# Side-chain swaps in a minibinder against TmoT

The target is the response regulator protein TmoT from Pseudomonas.

Target sequence: MFNSAIISVVDDDELILISLDSLLRSYGYTVNTYNSAYAFLESSGPEQTDCLISDIQMPGMCGVQMYEALAARNAHIPTLFITGMPGLPPQFSPRVRKPEGYFSKPFNTDALLACIERALKRRA

Starting binder sequence: SEKLKRVAKSLLAYFALLAHEKKISEEKRRVLKELIDLVDDNAFDAEEFKKILKILKEEFPDIFPEVSSQVKKFLKKVQ

The two are predicted to dock like this:
Amino acid sequence: MFNSAIISVVDDDELILISLDSLLRSYGYTVNTYNSAYAFLESSGPEQTDCLISDIQMPGMCGVQMYEALAARNAHIPTLFITGMPGLPPQFSPRVRKPEGYFSKPFNTDALLACIERALKRRA
Amino acid sequence: SEKLKRVAKSLLAYFALLAHEKKISEEKRRVLKELIDLVDDNAFDAEEFKKILKILKEEFPDIFPEVSSQVKKFLKKVQ
């Protein structure tokens, strides 16, 4: 059931997109990748995505800005953030829902997969 | 086996995350992309997994030691 879910990955690093695409597809997910926040927002991704994995630190629009833009459009997608910065999660507007997870790079892929499953159950 | 492929893909994803943080060269990034393609091959086995580990050790000597414990964990999963 959840293995047919659509996972979208947003990261400006192609190597990260390719590696997560390969990993997540091996678990049966449908994976769409986007190399920028704008590419995701301008696509059909916001309407199709069951779980969003996004880098925070991206050129132009960062992951936090994208998440808040999605909320402003009433596109409430369960979202996991990844970041190269250790420390506290970023601040979000009090109007937006808390993301499902926050992962410092490099992170445990088993933990990422478990978080995806939890996020998909909340959306169902 | 599918379990072995998933273990190899997890290792390569972890390596890609480290490579991003280390800002490795485009040539080294191409090596990682090629390894990911190799794992997607239908005929992936333990000997090919050993070849991937050898390539990672030879091509990424500055990064490979940082993942030694993770590599050992992956090796235990395939035994």
């Amino acid at each position: 059931m959840f293995n047919s879910a659509i996972i979208s990955v947003v990261d400006d690093d192609e190597l990260i997109l390719i590696s997560l695409d390969s990993l997540l597809r091996s678990y049966g997910y449908t994976v769409n990748t986007y190399n920028s926040a704008y590419a995701f927002l301008e696509s059909s991704g916001p309407e199709q995505t069951d779980c969003l994995i996004s880098d925070i630190q991206m050129p132009g629009m960062c992951g936090v800005q994208m998440y808040e833009a999605l909320a402003a459009r009433n596109a409430h997608i369960p979202t996991l953030f990844i970041t190269g910065m250790p420390g506290l999660p970023p601040q979000f507007s009090p109007r937006v829902r808390k993301p499902e997870g926050y992962f410092s790079k490099p992170f445990n892929t088993d933990a990422l997969l478990a978080c995806i499953e939890r996020a998909l159950k909340r959306r169902a | 086996s599918e379990k072995l492929k998933r273990v190899a893909k997890s290792l390569l994803a972890y390596f890609a995350l480290l490579a991003h943080e280390k800002k490795i060269s485009e040539e080294k990034r191409r090596v990682l992309k090629e390894l990911i393609d190799l794992v997607d091959d239908n005929a992936f086995d333990a000997e090919e997994f050993k070849k991937i580990l050898k390539i990672l050790k030879e091509e990424f000597p500055d990064i490979f030691p940082e993942v030694s414990s993770q590599v050992k964990k992956f090796l235990k999963k395939v035994q």

Every structure and outcome here is a computed prediction, with no laboratory measurement behind it.

1. Introducing K9R and A13E into the starting binder is predicted to lower binding sharply. Beforehand, K9 in the binder's first helix hydrogen-bonds to target S22 and lies against L23 and S26, while binder A13 just grazes target S19, L20, L23 and T109. The new design cannot be placed reliably on the target. Burying a charge beside leucines may be costly, but either swap could be responsible. The starting binder remains the running best.

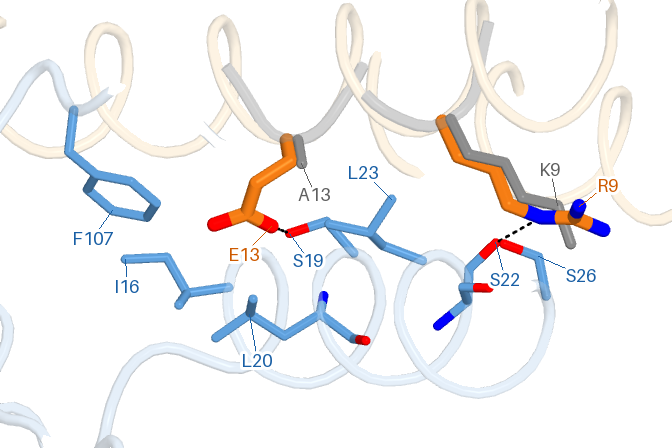
K9R and A13E near target S19, L20, S22 and L23, with old side chains in gray, new ones in orange and target residues in blue. Here and below, any dashes link polar atoms that lie close in one sampled model; some don't hold up in repeat predictions, and the text doesn't count them.

2. Here R29A with D40R greatly lowers predicted binding. Both sit in the binder's second helix, where R29 forms a salt bridge with target D13 and D40 hydrogen-bonds to target S22. No dependable bound arrangement emerges after the swaps. Removing one charge and reversing another plausibly loosens this helix's polar anchors, and both swaps are dropped.

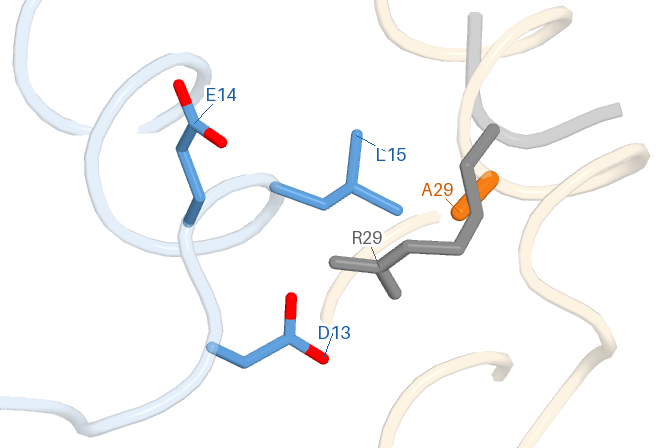
R29A beside target D13, E14 and L15.

3. Computationally, the binder carrying R29K and I36V binds less well than the running best. Lysine keeps the salt bridge to target D13 but loses arginine's contact with target L15. Valine, a carbon smaller than isoleucine, still meets target I18 and S19. Elsewhere, binder S10 loses its hydrogen bond to target T109. Preserving charge and hydrophobicity seems insufficient when shape changes, so neither swap stays.

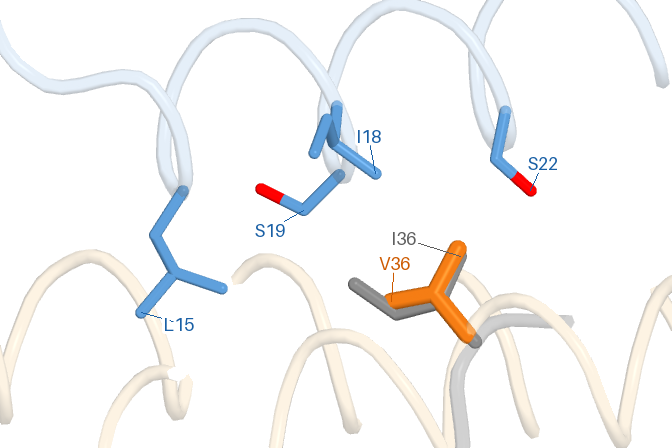
I36V beside target L15, I18, S19 and S22.

4. With R6M and L18F, affinity for the target is expected to decrease. In the first helix, methionine retains arginine's contact with target Y27 but gives up target S26, including a hydrogen bond to its backbone that a methionine side chain cannot donate. Binder F18 rests on target P106 just as leucine does, gaining no new partner. The bond from binder S10 to target T109 also disappears, and the starting binder stands.

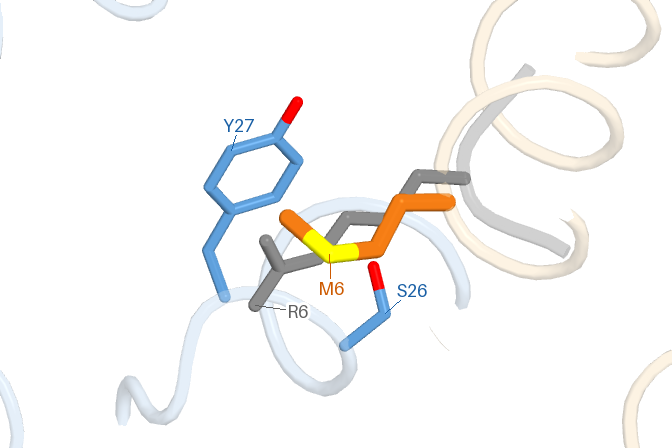
R6M next to target S26 and Y27.

5. A13F, when placed in the running best, shifts predicted binding favorably. Where alanine hardly reaches the target from the first helix, phenylalanine settles against target S19, L20, F107 and T109. Binder A16 also picks up target I16, while binder H20 stops leaning on target K105. The ring appears to fill a largely hydrophobic hollow that a methyl group leaves empty. This design becomes the running best.

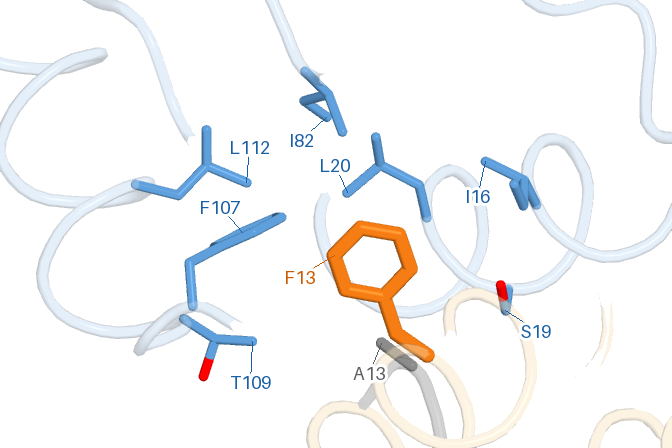
A13F among target S19, L20, F107 and T109.

6. Introducing F13E is predicted to weaken binding severely. The ring that lies against target L20 and F107 is gone, and no trustworthy complex is left to inspect. Glutamate would probably have to shed water in this hollow without a positive partner to compensate. That suggests E13 could be enough to explain the result of design 1, without clearing K9R. The binder keeps F13.

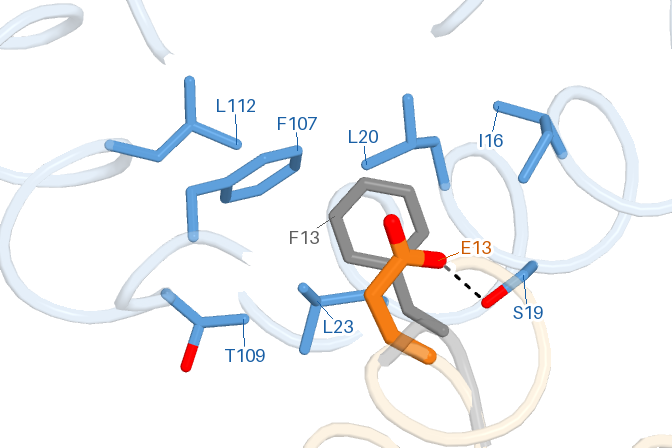
F13E among target S19, L20, L23, F107 and T109.

7. Here the pair R29F and K33M lowers computed binding steeply. Binder F29 touches target E14 and L15, but arginine's salt bridge to target D13 is lost. Binder M33 keeps lysine's contact with target I18 and adds L15, while binder A16 loses target I16. Extra nonpolar contact seems a poor trade for positive charge beside the acidic D13 and E14 of the target. Both swaps are discarded.

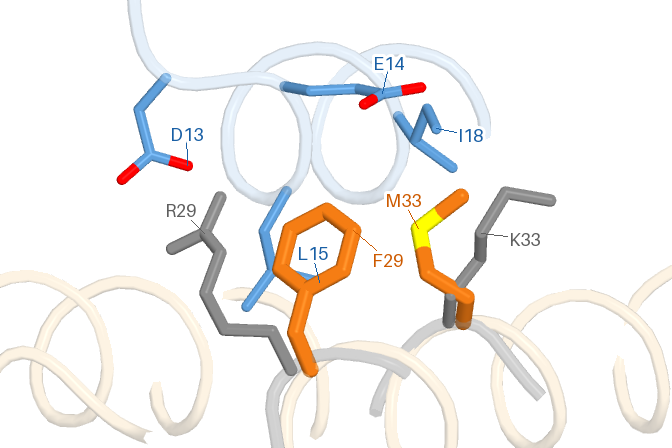
R29F and K33M facing target D13, E14, L15 and I18.

8. Computationally, the binder carrying R6Q and F13A compares unfavorably with the running best. Glutamine preserves the hydrogen bond to the backbone of target S26 and the contact with Y27, though it no longer nestles against S26. Alanine gives up target L20 and F107 and only brushes the hollow. Binder H20 regains its hydrogen bond to target K105, to no net benefit. Given design 5, losing the ring is the likely main cost, and the running best is unchanged.

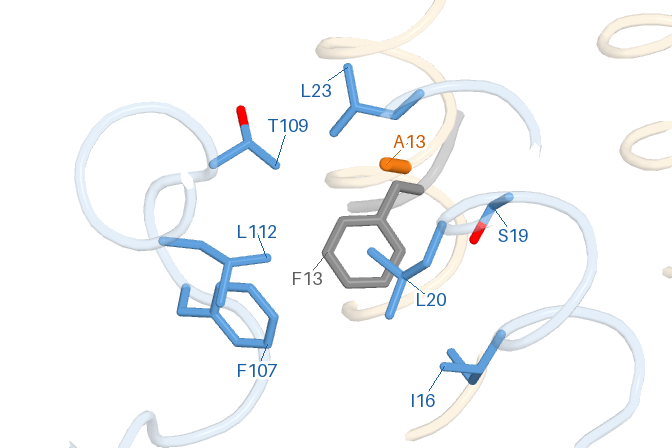
F13A among target S19, L20, L23, F107 and T109.

9. With H20F and R29V, predicted affinity decreases. In the first helix, binder H20 hydrogen-bonds to target D13 and touches I16, whereas phenylalanine lies against target K105 instead. Binder V29 makes no salt bridge and scarcely reaches target L15. The pair thus strips target D13 of its polar partners, a plausible cause that cannot be divided between the swaps. Neither is kept.

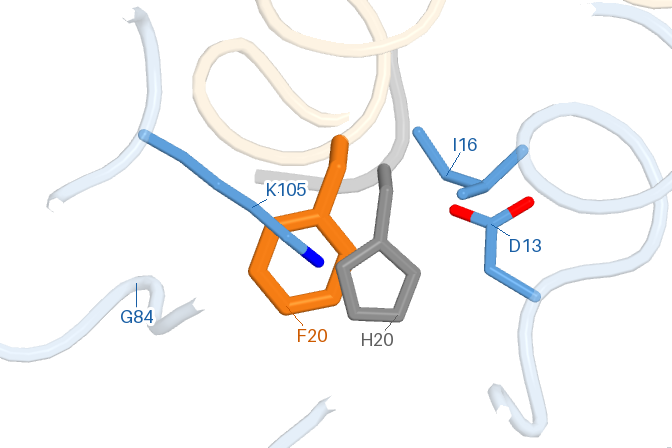
H20F near target D13, I16, G84 and K105.

10. L17Q, when placed in the running best, leaves modelled binding about where it was. From the first helix, leucine contacts target I16, K105 and F107. Glutamine trades target K105 for P106 and adds a hydrogen bond to the backbone of F107. Meanwhile, target I16 loses binder A16 and H20 but gains binder F13. The new bond may only offset the cost of burying an amide, and the running best retains L17.

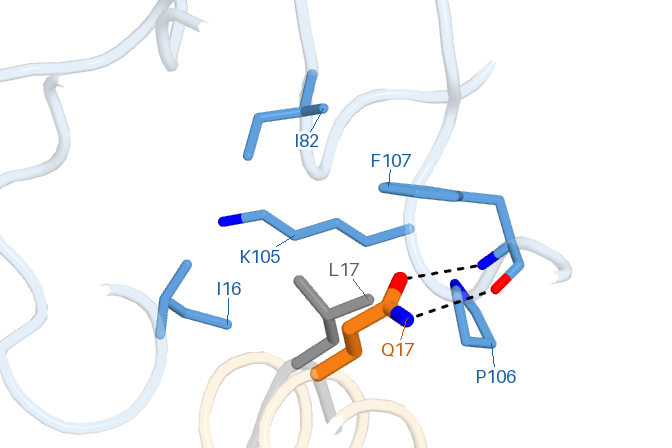
L17Q beside target I16, K105, P106 and F107.

11. Introducing F13H and E21P is expected to lower binding drastically. Histidine hydrogen-bonds to target S19 and touches L20 and L23, but lacks phenylalanine's contacts with target F107 and T109. Binder position 21 makes little contact before or after, though proline can distort a helix. Binder K9 also loses a hydrogen bond to target S22. A more polar ring, a disturbed first helix or both could be at work, and the design is set aside.

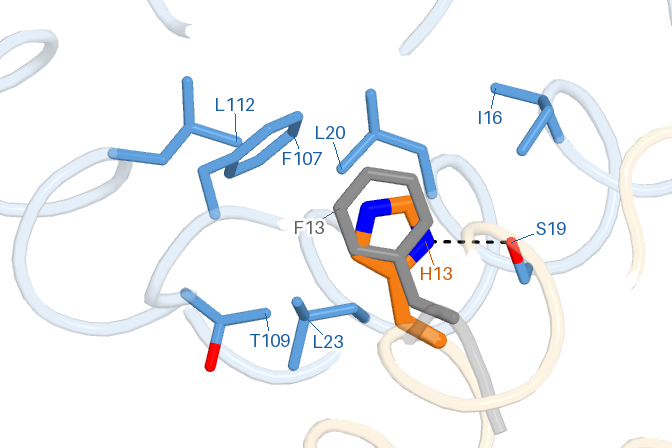
F13H among target S19, L20, L23, F107 and T109.

12. Here K9H together with E21L raises predicted binding. Histidine stays against target S22 and L23, although it loses lysine's hydrogen bonds to S22 and its contact with S26. Where binder E21 only skims target G84, leucine lies against K105 and P106 in a target loop. This new packing plausibly outweighs the lost bonds, but neither swap is tested alone. Both join F13 in the running best.

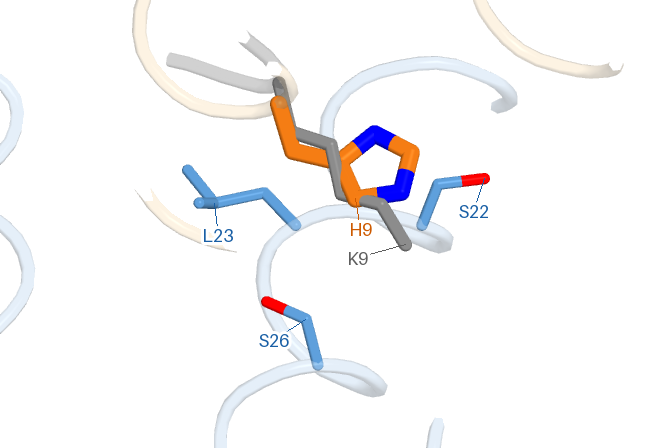
K9H next to target S22, L23 and S26.

13. Computationally, the binder carrying H20F and L32F binds far less well than the running best. Binder F20 keeps histidine's neighbors, target D13, I16 and K105, but cannot hydrogen-bond to D13. In the second helix, F32 meets only target L15, as leucine does, and binder L21 loses target K105. A nonpolar ring beside a carboxylate may be unfavorable, though these modest contact changes do not fully explain so large a drop. Neither swap is carried forward.

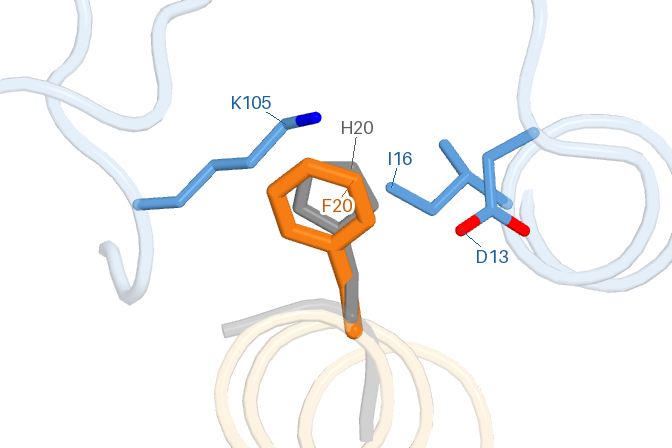
H20F beside target D13, I16 and K105.

14. With A16F and F74Y, affinity is expected to fall a long way. Binder A16 sits against target L15, and phenylalanine there also reaches target S19. In the binder's fourth helix, F74 has no consistent target contact, and tyrosine merely grazes target T109. The contacts do not account for the loss, although crowding at the interface or within the binder is possible. The running best stands.

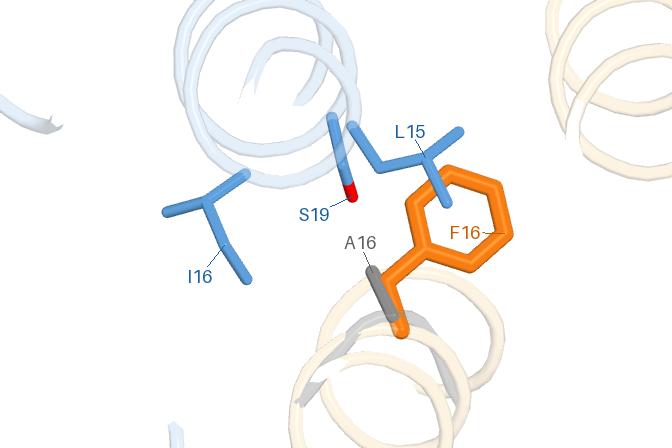
A16F facing target L15, I16 and S19.

15. L17Q and H20Q, when placed in the running best, shift computed binding favorably. Binder Q17 keeps leucine's contacts with target K105, P106 and F107 and adds a hydrogen bond to the F107 backbone. Binder Q20 packs less widely than histidine, but preserves the bond to target D13 and adds one to K105. Binder S10 also comes to rest on target T109. Since L17Q alone is neutral in an earlier background, the gain may come from Q20 or from the combination. This design becomes the running best.

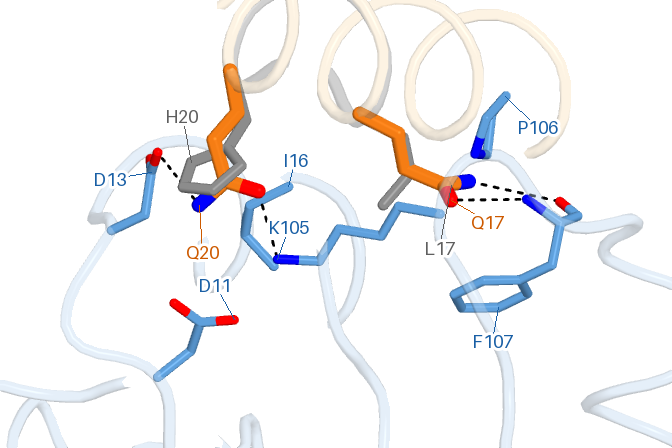
L17Q and H20Q near target D13, K105, P106 and F107.

16. Introducing R6K is predicted to leave binding essentially intact. Lysine lies along target S26 and Y27 as arginine does, but without the hydrogen bond to the S26 backbone. That bond therefore seems dispensable when a long, positively charged side chain maintains the packing. With no clear gain, the binder keeps R6.

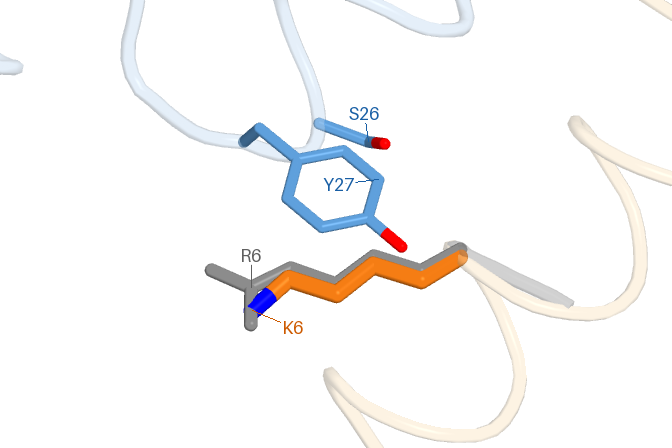
R6K next to target S26 and Y27.

The best overall is design 15, which carries K9H, A13F, L17Q, H20Q and E21L. Its complex is modelled with confidence, and it is predicted to bind far better than the starting binder.

Final binder sequence: SEKLKRVAHSLLFYFAQLAQLKKISEEKRRVLKELIDLVDDNAFDAEEFKKILKILKEEFPDIFPEVSSQVKKFLKKVQ

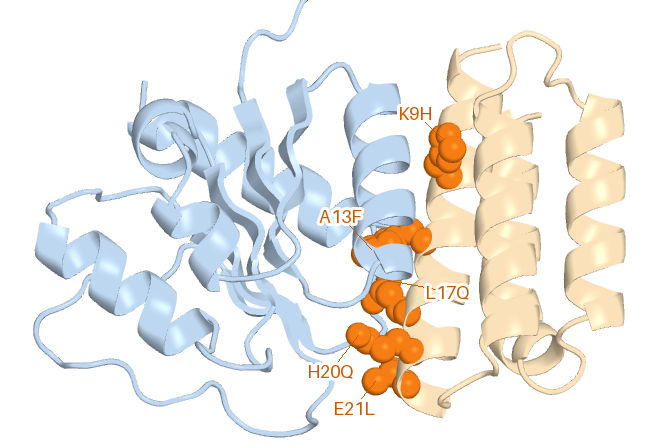
The whole final complex, with the target in pale blue, the binder in pale orange and side chains that differ from the start as orange spheres.

The predictions favor an interface carried by the binder's first two helices. The clearest preference is for phenylalanine at binder position 13, in the hollow by target L20 and F107. Along the target loop from K105 to F107, they favor binder Q17 and Q20 for hydrogen bonding and L21 for packing, with H9 farther back against target S22 and L23. All of those gains come from paired swaps.

Target D13 appears to want polar partners: a hydrogen-bonding side chain at binder position 20 and arginine at 29. Every design that replaces R29 fares worse, although each includes another swap. Binder position 6 accepts arginine or lysine. The best design also keeps a small A16, aliphatic L18, L32 and I36, and charged K33, D40 and K77, which pair with target E14, S22 and D110 respectively.

The predictions argue most directly against a small or acidic side chain at binder position 13. With less certainty, they also disfavor histidine there, proline at 21, and phenylalanine at 16, 20, 29 or 32.